Scientist: The target is a DNA-binding helix-turn-helix protein from Eubacteriales: MKTIDSKSMGERIRHRREELNISREQLAELLDVSPKFIADIECGIRGVSLKRLVLLSTNLLISTDYILFGDSPSSNHIFLELINTCPDTKKLQLINIIKQIIDSYNF

The starting binder is a nanobody, numbered sequentially along its chain: EVQLVESGGGVVQPGGSLRLSCAASGFTISNFVMYWYRQAAGIERELIARITNSGLAQYVDSVKGRFTISRDNSENTMYLQMNSLRAEDTGLYYCAAGEPPYGGGPGTFYWGQGTLVTVSS

Co-folded model of the target and the binder:
């Protein structure tokens, strides 16, 4: 079972907020909380409710899993990015090509 | 290649209006949250407005009631209508696009190049 590290979670929230150039004041407004509340979360001294976790995910464009646990040690991230560059009309064809490659590999 | 290209900036007198456009290429904006940022001299770039993929618009207090963000997914373009312009609205205006995350890691975020708006008499 994964555990939550409040310091690391707060740091991921802070880093993403800064990447998007959203101030603590602006994020506080979006979440209907004080800027001190945001600062406390980012420093890891305050936890987040499920409601606020969803609002953080929505407003910072990061998954709730990323907020709670950080990066997965998986290469699927790059794979999904490549698939998403494909036009929607061709995605089924791309998936079938990938399946054929996988089926031919070592099988 | 992904690009966001702003246009419509210029010089305008106080009380005037401008309409900014942000044309996207290399991706379709339909699944993206679209944003406008503003950067005044000596200040960090700040969020001023955003519009979700479903069309819900949000604004900071300083522009609320004067600026209107909109999107036209069929033209792959976002707009900012700026009315009742003030000297403090002077700055570089950037569009941005953010994709919601789909599993693990942060969603993709793209920045435009910026267009200059100068409000002076």
């Amino acid at each position: 079972m994964k555990t939550i590290d409040s310091k690391s979670m707060g740091e991921r929230i802070r880093h993403r907020r800064e990447e998007l150039n959203i101030s603590r004041e602006q994020l506080a407004e979006l979440l209907d909380v004080s800027p001190k509340f945001i600062a406390d979360i980012e420093c890891g001294i305050r936890g987040v409710s499920l409601k606020r976790l969803v609002l953080l995910s929505t407003n910072l464009l990061i998954s709730t899993d990323y907020i709670l646990f950080g990066d997965s040690p998986s290469s699927n991230h790059i794979f999904l990015e490549l698939i998403n560059t494909c036009p929607d009309t061709k995605k089924l064809q791309l998936i079938n090509i990938i399946k054929q490659i996988i089926d031919s590999y070592n099988f | 290649e992904v690009q966001l290209v702003e246009s419509g900036g210029g010089v305008v007198q106080p009380g005037g209006s401008l309409r900014l456009s942000c044309a996207a290429s290399g991706f379709t904006i339909s699944n993206f949250v679209m944003y406008w940022y503003r950067q005044a001299a000596g200040i960090e770039r700040e969020l001023i407005a955003r519009i979700t993929n479903s069309g819900l618009a949000q604004y900071v207090d300083s522009v609320k009631g004067r600026f209107t963000i909109s999107r036209d997914n069929s033209e792959n373009t976002m707009y900012l209508q700026m009315n009742s312009l003030r000297a403090e609205d002077t700055g570089l205006y950037y569009c941005a696009a953010g994709e919601p995350p789909y599993g693990g890691g942060p969603g993709t975020f793209y920045w435009g190049q910026g267009t200059l708006v100068t409000v002076s008499s």

Colleague: The structures and binding outcomes here are all computer predictions, not measurements.

Scientist: Is Phe109 to Tyr, in the binder's CDR3 loop, an improvement over the starting design?

Colleague: No, it's a predicted step backward. The swap adds a hydroxyl to the ring, but neither version is placed reliably on the target, so no contact explains the loss. The starting design remains our template, the best so far.

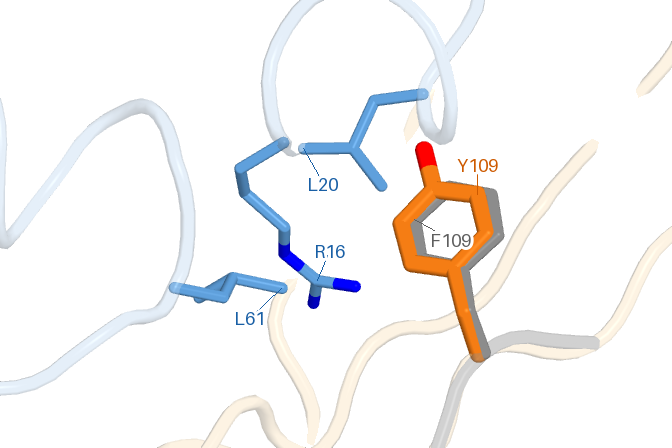
Phe109 to Tyr, with the old binder laid onto the new pose, shows the old side chain in gray, the new in orange, and target Arg16, Leu20 and Leu61 in blue. Dashes in these pictures mark polar contacts in a single prediction; a bond that most other predictions lack is treated as absent in the text.

Scientist: Does Gly104 to Leu, also in CDR3, bring about stronger binding?

Colleague: No, predicted binding roughly matches the template's, so Gly104 stays. Trading flexible glycine for a hydrophobic side chain leaves the binder's position just as uncertain.

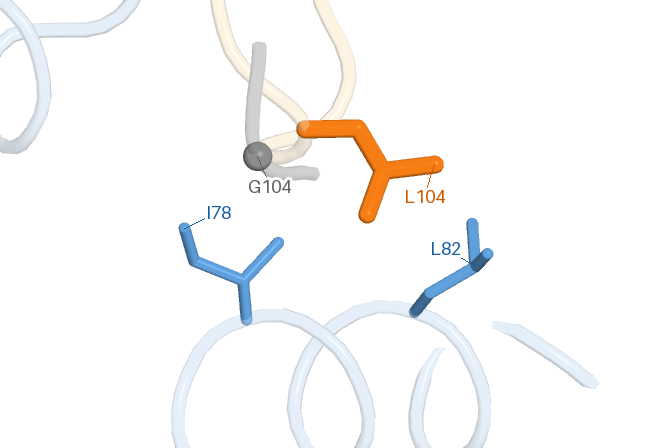
Gly104 to Leu with target Ile78 and Leu82, the old binder overlaid on the new pose.

Scientist: Do Tyr102 to Gly and Gly107 to Tyr together gain affinity?

Colleague: No, they reduce predicted affinity. In effect they move an aromatic ring along CDR3, but without a trustworthy pose I can't say which swap hurts.

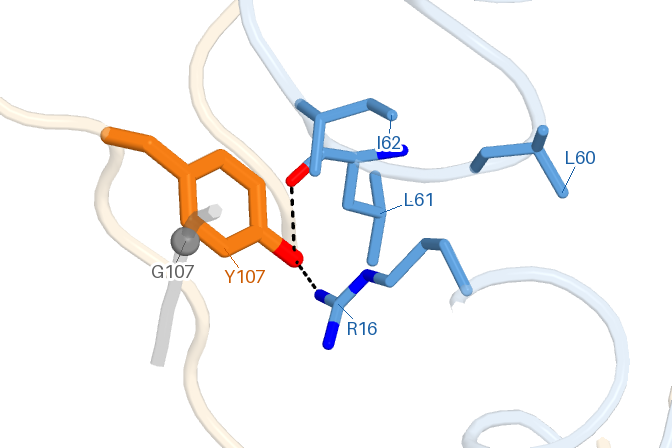
Gly107 to Tyr with target Arg16, Leu60, Leu61 and Ile62.

Scientist: Would Pro100 to Phe with Gly107 to Pro make a stronger or a weaker candidate?

Colleague: Weaker, the prediction suggests. Relocating a proline changes where CDR3 can bend, though neither design docks clearly enough to show the consequences.

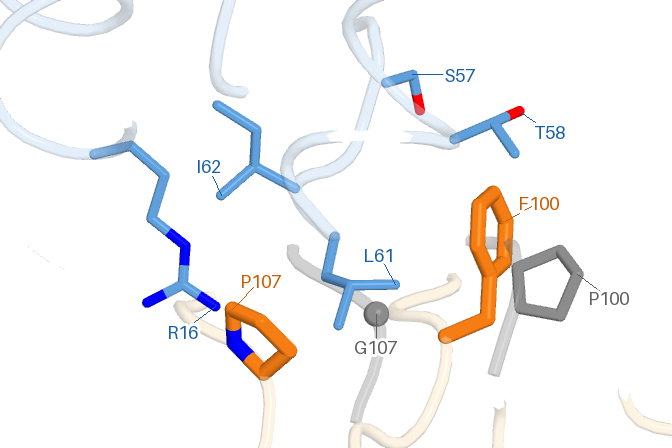
Pro100 to Phe and Gly107 to Pro with target Arg16, Ser57, Thr58, Leu61 and Ile62.

Scientist: Can I order Arg50 to Tyr, in CDR2, without worrying about losing binding?

Colleague: No, binding is expected to drop. A positive charge gives way to a neutral aromatic ring, with no dependable contacts to explain the result. Arg50 stays.

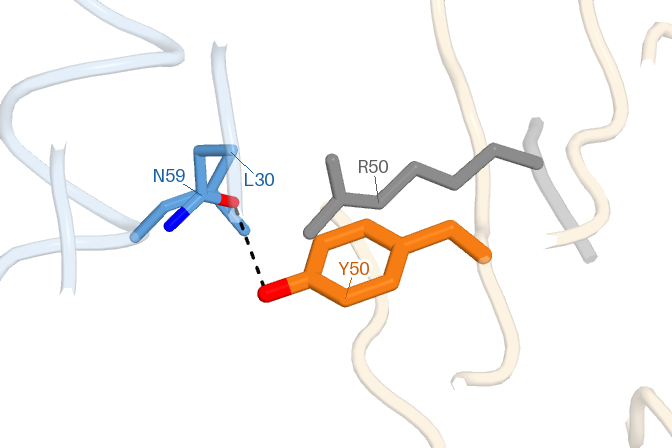
Arg50 to Tyr with target Leu30 and Asn59.

Scientist: What would you expect Glu99 to Arg plus Phe109 to Tyr to do to binding?

Colleague: Probably weaken it. The pose remains unresolved, and since Tyr109 fares worse alone, I can't single out the charge reversal in CDR3.

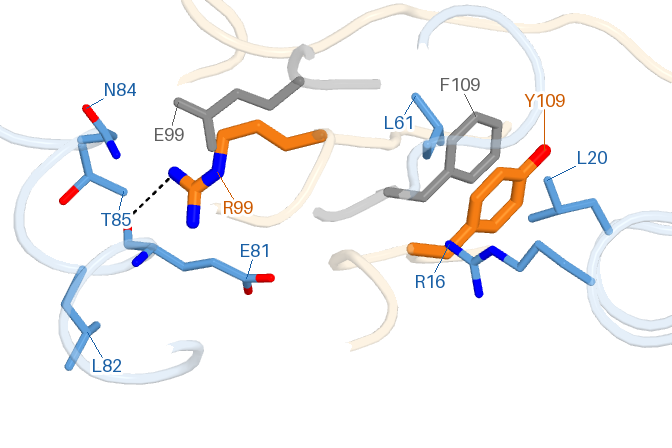
Glu99 to Arg and Phe109 to Tyr with target residues including Arg16, Leu20, Leu61 and Glu81.

Scientist: Is Pro101 to Met an improvement over the template?

Colleague: No, it's a computed step backward. Methionine may loosen a CDR3 shape that proline holds, but there's no settled pose to check that against.

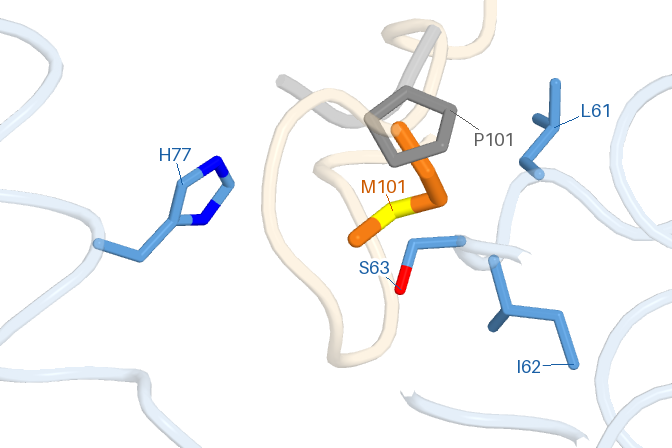
Pro101 to Met with target Leu61, Ile62, Ser63 and His77.

Scientist: Does Tyr35 to Glu in CDR1, with Gly105 to Phe in CDR3, strengthen binding?

Colleague: No, modelled binding weakens. One swap adds charge and the other bulk, and the placement is too uncertain to separate their effects. The template is still the starting design.

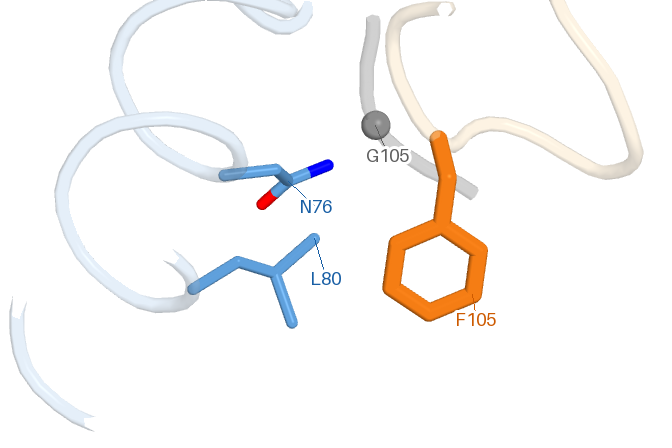
Gly105 to Phe with target Asn76 and Leu80, the old binder overlaid on the new pose.

Scientist: Is Gln58 to Asn, in CDR2, a gain-of-affinity swap?

Colleague: Yes, predicted affinity improves, and this becomes the template. The binder now takes a well-defined position, with Asn58 resting against target Leu30. Asparagine keeps the amide on a side chain one carbon shorter, which may fit better there, though that contact alone hardly explains the whole binder settling.

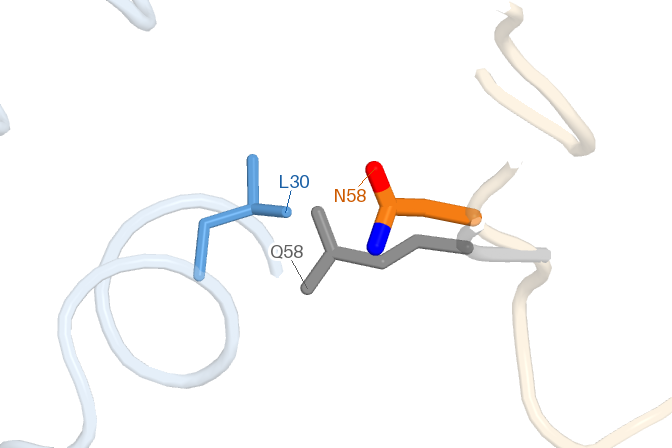
Gln58 to Asn with target Leu30.

Scientist: Would Gly105 to Ser make a stronger or a weaker candidate?

Colleague: Weaker, by the prediction. The template's Gly105 only grazes target Ile62, Ser63 and Tyr66, yet with serine the pose becomes uncertain. Perhaps the loop needs a backbone turn that glycine makes more easily.

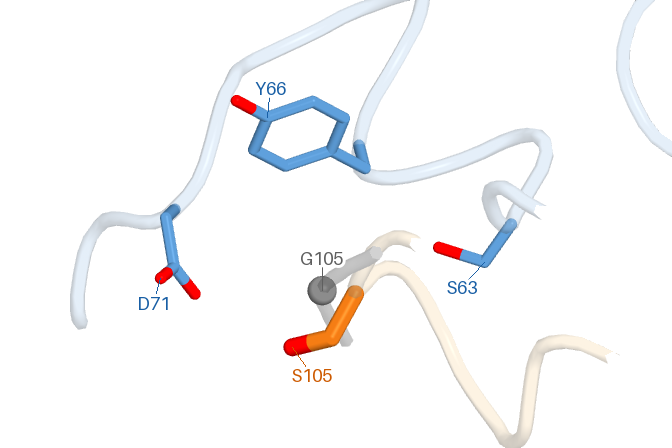
Gly105 to Ser with target Ser63, Tyr66 and Asp71, the variant overlaid on the earlier pose.

Scientist: Can I order Thr52 to Val with Gly107 to Ala without losing binding?

Colleague: No, predicted binding drops sharply, and the defined pose is lost. Thr52, in CDR2, has no lasting target contact, whereas the backbone of Gly107 hydrogen-bonds to target Arg16 and to the backbone of target Leu61. An added methyl could disrupt that close approach, but losing the threonine hydroxyl may matter too.

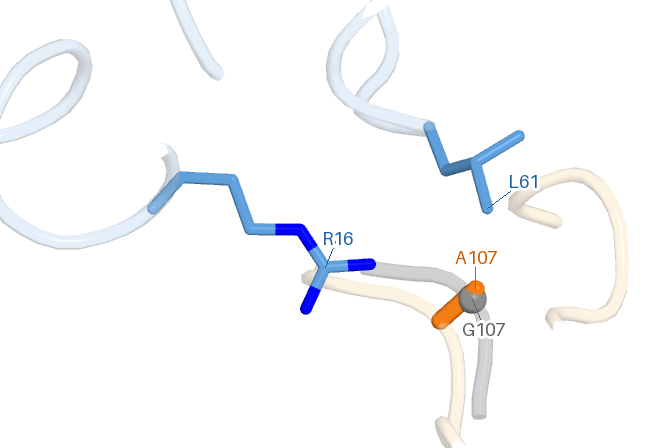
Gly107 to Ala with target Arg16 and Leu61.

Scientist: What do you expect Pro101 to Trp to do to binding, if anything?

Colleague: Probably weaken it greatly. Pro101 nestles against target Leu61, Ile62 and Ser63, while the tryptophan candidate has no reliable placement. As with methionine, I suspect a larger side chain can't replace a compact ring that also braces the loop.

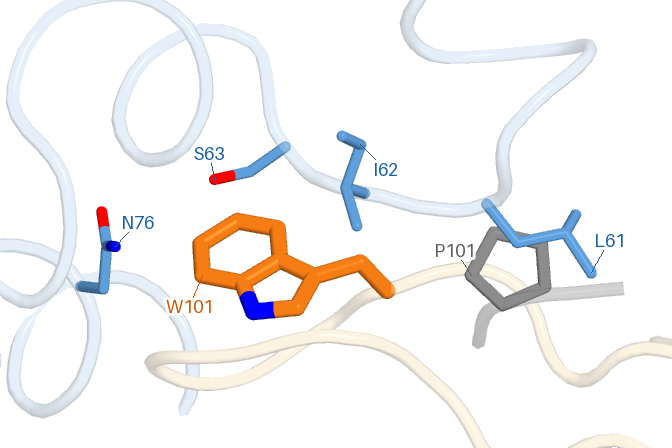
Pro101 to Trp with target Leu61, Ile62, Ser63 and Asn76.

Scientist: Is Thr52 to Leu, on its own, an improvement?

Colleague: No, it's a predicted step backward, and the pose becomes doubtful. Contacts don't explain it, since Thr52 has no steady one with the target. Both candidates with a hydrophobic replacement here fare worse, so this small polar residue may support CDR2's shape.

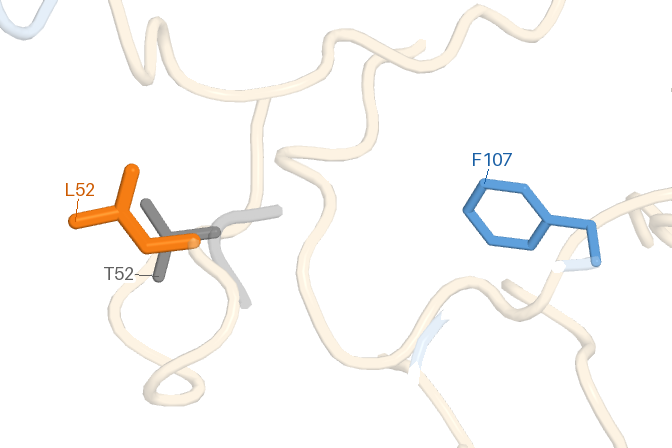
Thr52 to Leu with target Phe107.

Scientist: Does Phe32 to Ala, in CDR1, bring about stronger binding?

Colleague: Yes, stronger binding is predicted, and Ala32 joins Asn58 in the template. Neither side chain consistently touches the target, so any benefit is presumably indirect. Removing the ring might give the neighbouring loops room to settle.

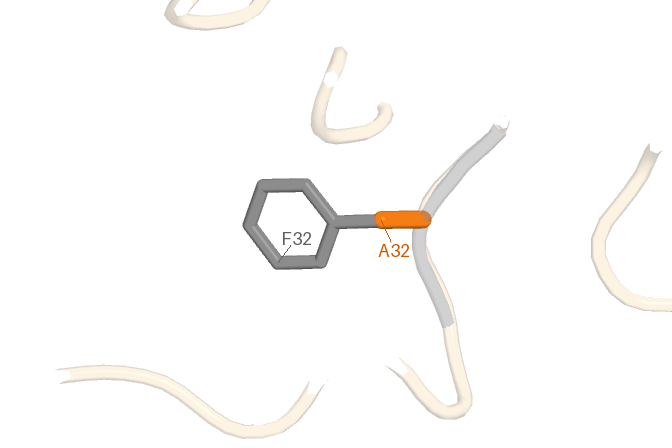
Phe32 to Ala, the old binder overlaid on the new pose, with no target residue close enough to draw.

Scientist: Does Pro101 to Leu gain affinity?

Colleague: No, it greatly reduces computed affinity. Proline's fit against target Leu61, Ile62 and Ser63 gives way to an unresolved pose. With methionine, tryptophan and leucine all losing, proline's shape seems to matter more than hydrophobicity.

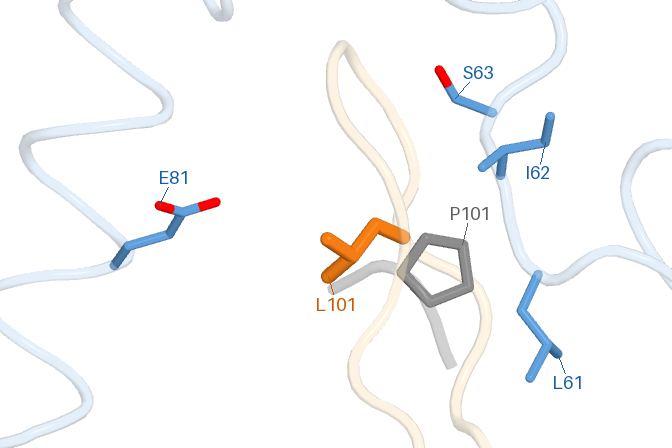
Pro101 to Leu with target Leu61, Ile62, Ser63 and Glu81.

Scientist: Would Pro100 to Tyr with Gly104 to Pro be a stronger or a weaker candidate?

Colleague: Stronger, the prediction says, and both enter the template. Pro100 has no stable target contact, but Tyr100 hydrogen-bonds to target Ser57 and lies against Ser57, Thr58 and Leu61. A ring bearing a hydroxyl suits that partly polar, partly hydrophobic patch. At binder position 104, the backbone hydrogen bond moves from target Ser63 to His77.

The pose shifts too. Binder Gly105 gains backbone hydrogen bonds with target Ser63, and binder Val60 meets target Gln26, while binder Pro106 leaves target Ile62. Neither swap can take the credit alone.

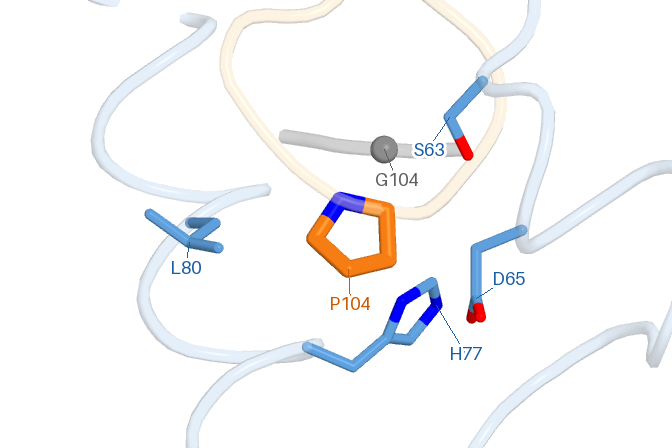
Gly104 to Pro with target Ser63, Asp65, His77 and Leu80.

Scientist: Can I order Ala57 to Ile with Pro106 to Leu without worrying about binding?

Colleague: Yes, binding is expected to improve, and both carry forward. In CDR3, Pro106 leans on target Tyr66, whereas Leu106 also reaches Arg16 and Ile62, although binder Val60 loses its contact with target Gln26. Position 57, in CDR2, holds no steady contact either way. Leucine's longer hydrophobic reach is a plausible explanation, but the swaps aren't tested separately.

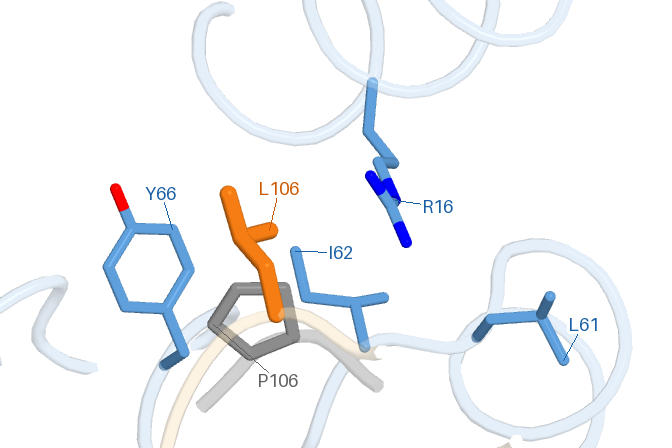
Pro106 to Leu with target Arg16, Leu61, Ile62 and Tyr66.

Scientist: What would you expect from Gly105 to Ser plus Leu106 to Ser?

Colleague: I'd expect much weaker binding. Ser105 keeps the backbone hydrogen bonds with target Ser63, but Ser106 only brushes target Arg16, Leu61, Ile62 and Tyr66. A short polar side chain probably can't cover the surface that leucine does. Still, Ser105 loses alone in an earlier template, so it may contribute.

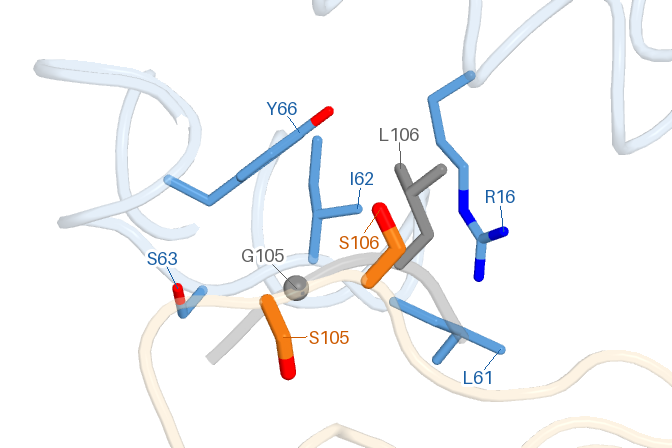
Gly105 to Ser and Leu106 to Ser with target Arg16, Leu61, Ile62, Ser63 and Tyr66.

Scientist: Is Leu106 to Phe an improvement over the template?

Colleague: No, it's a modelled step backward. Phenylalanine meets the same target residues, Arg16, Ile62 and Tyr66, but the binder's framework Trp111 loses its contact with target Asn21. The larger, flat ring may nudge the binder out of its fit.

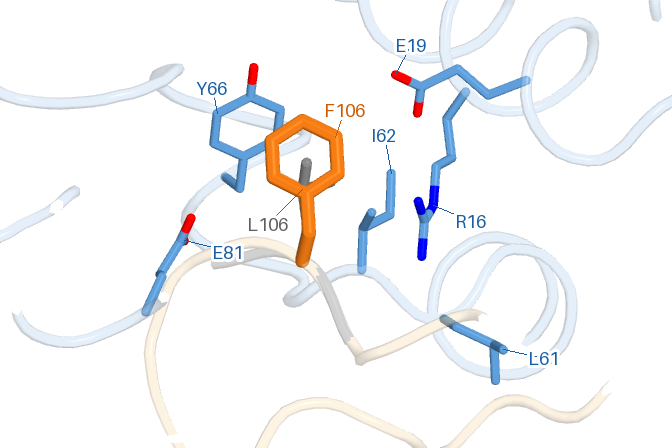
Leu106 to Phe with target residues including Arg16, Ile62 and Tyr66, the old binder overlaid on the new pose.

Scientist: Which design comes out best overall?

Colleague: The template carrying Phe32 to Ala, Ala57 to Ile, Gln58 to Asn, Pro100 to Tyr, Gly104 to Pro and Pro106 to Leu. It has a confidently modelled interface and is predicted to bind far better than the start: EVQLVESGGGVVQPGGSLRLSCAASGFTISNAVMYWYRQAAGIERELIARITNSGLINYVDSVKGRFTISRDNSENTMYLQMNSLRAEDTGLYYCAAGEYPYGPGLGTFYWGQGTLVTVSS

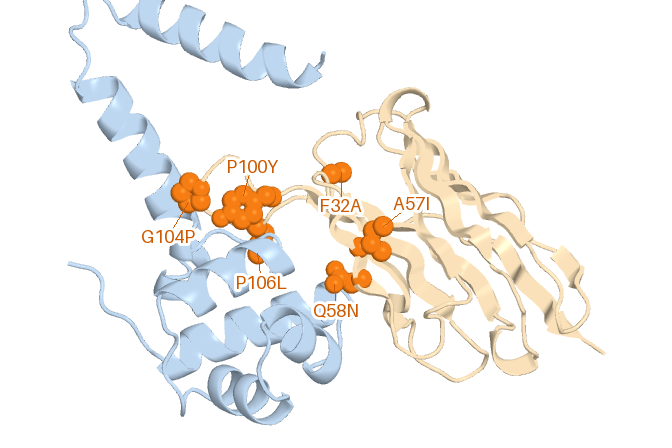
The whole final complex, with the target pale blue, the binder pale orange and side chains that differ from the start as orange spheres.

Scientist: So what does this target want from a binder?

Colleague: The predictions favor a CDR3 fitted around target Leu61, Ile62 and Ser63. On the binder, that means a hydrogen-bonding aromatic at 100, compact proline at 101 and a medium-sized aliphatic side chain at 106. Glycines at 105 and 107 supply backbone hydrogen bonds, and Phe109 covers target Leu20.

In CDR2 they favor Arg50 and the short amide of Asn58 against target Leu30, with Arg50 also hydrogen-bonding to target Asn59. Framework Tyr37, Arg45, Leu47 and Trp111 engage target Leu20, Asn21, Ile22 and Gln26 between them. Binder Lys64 forms a salt bridge with target Glu29, though binder Asp61 puts a like charge near that glutamate. No candidate varies these framework positions.

The predictions argue against larger residues at binder position 101, serine or phenylalanine at 106, and hydrophobic replacements for Thr52. They also favor leaving Gly105 and Gly107 alone, though the evidence at 107 comes only from paired swaps.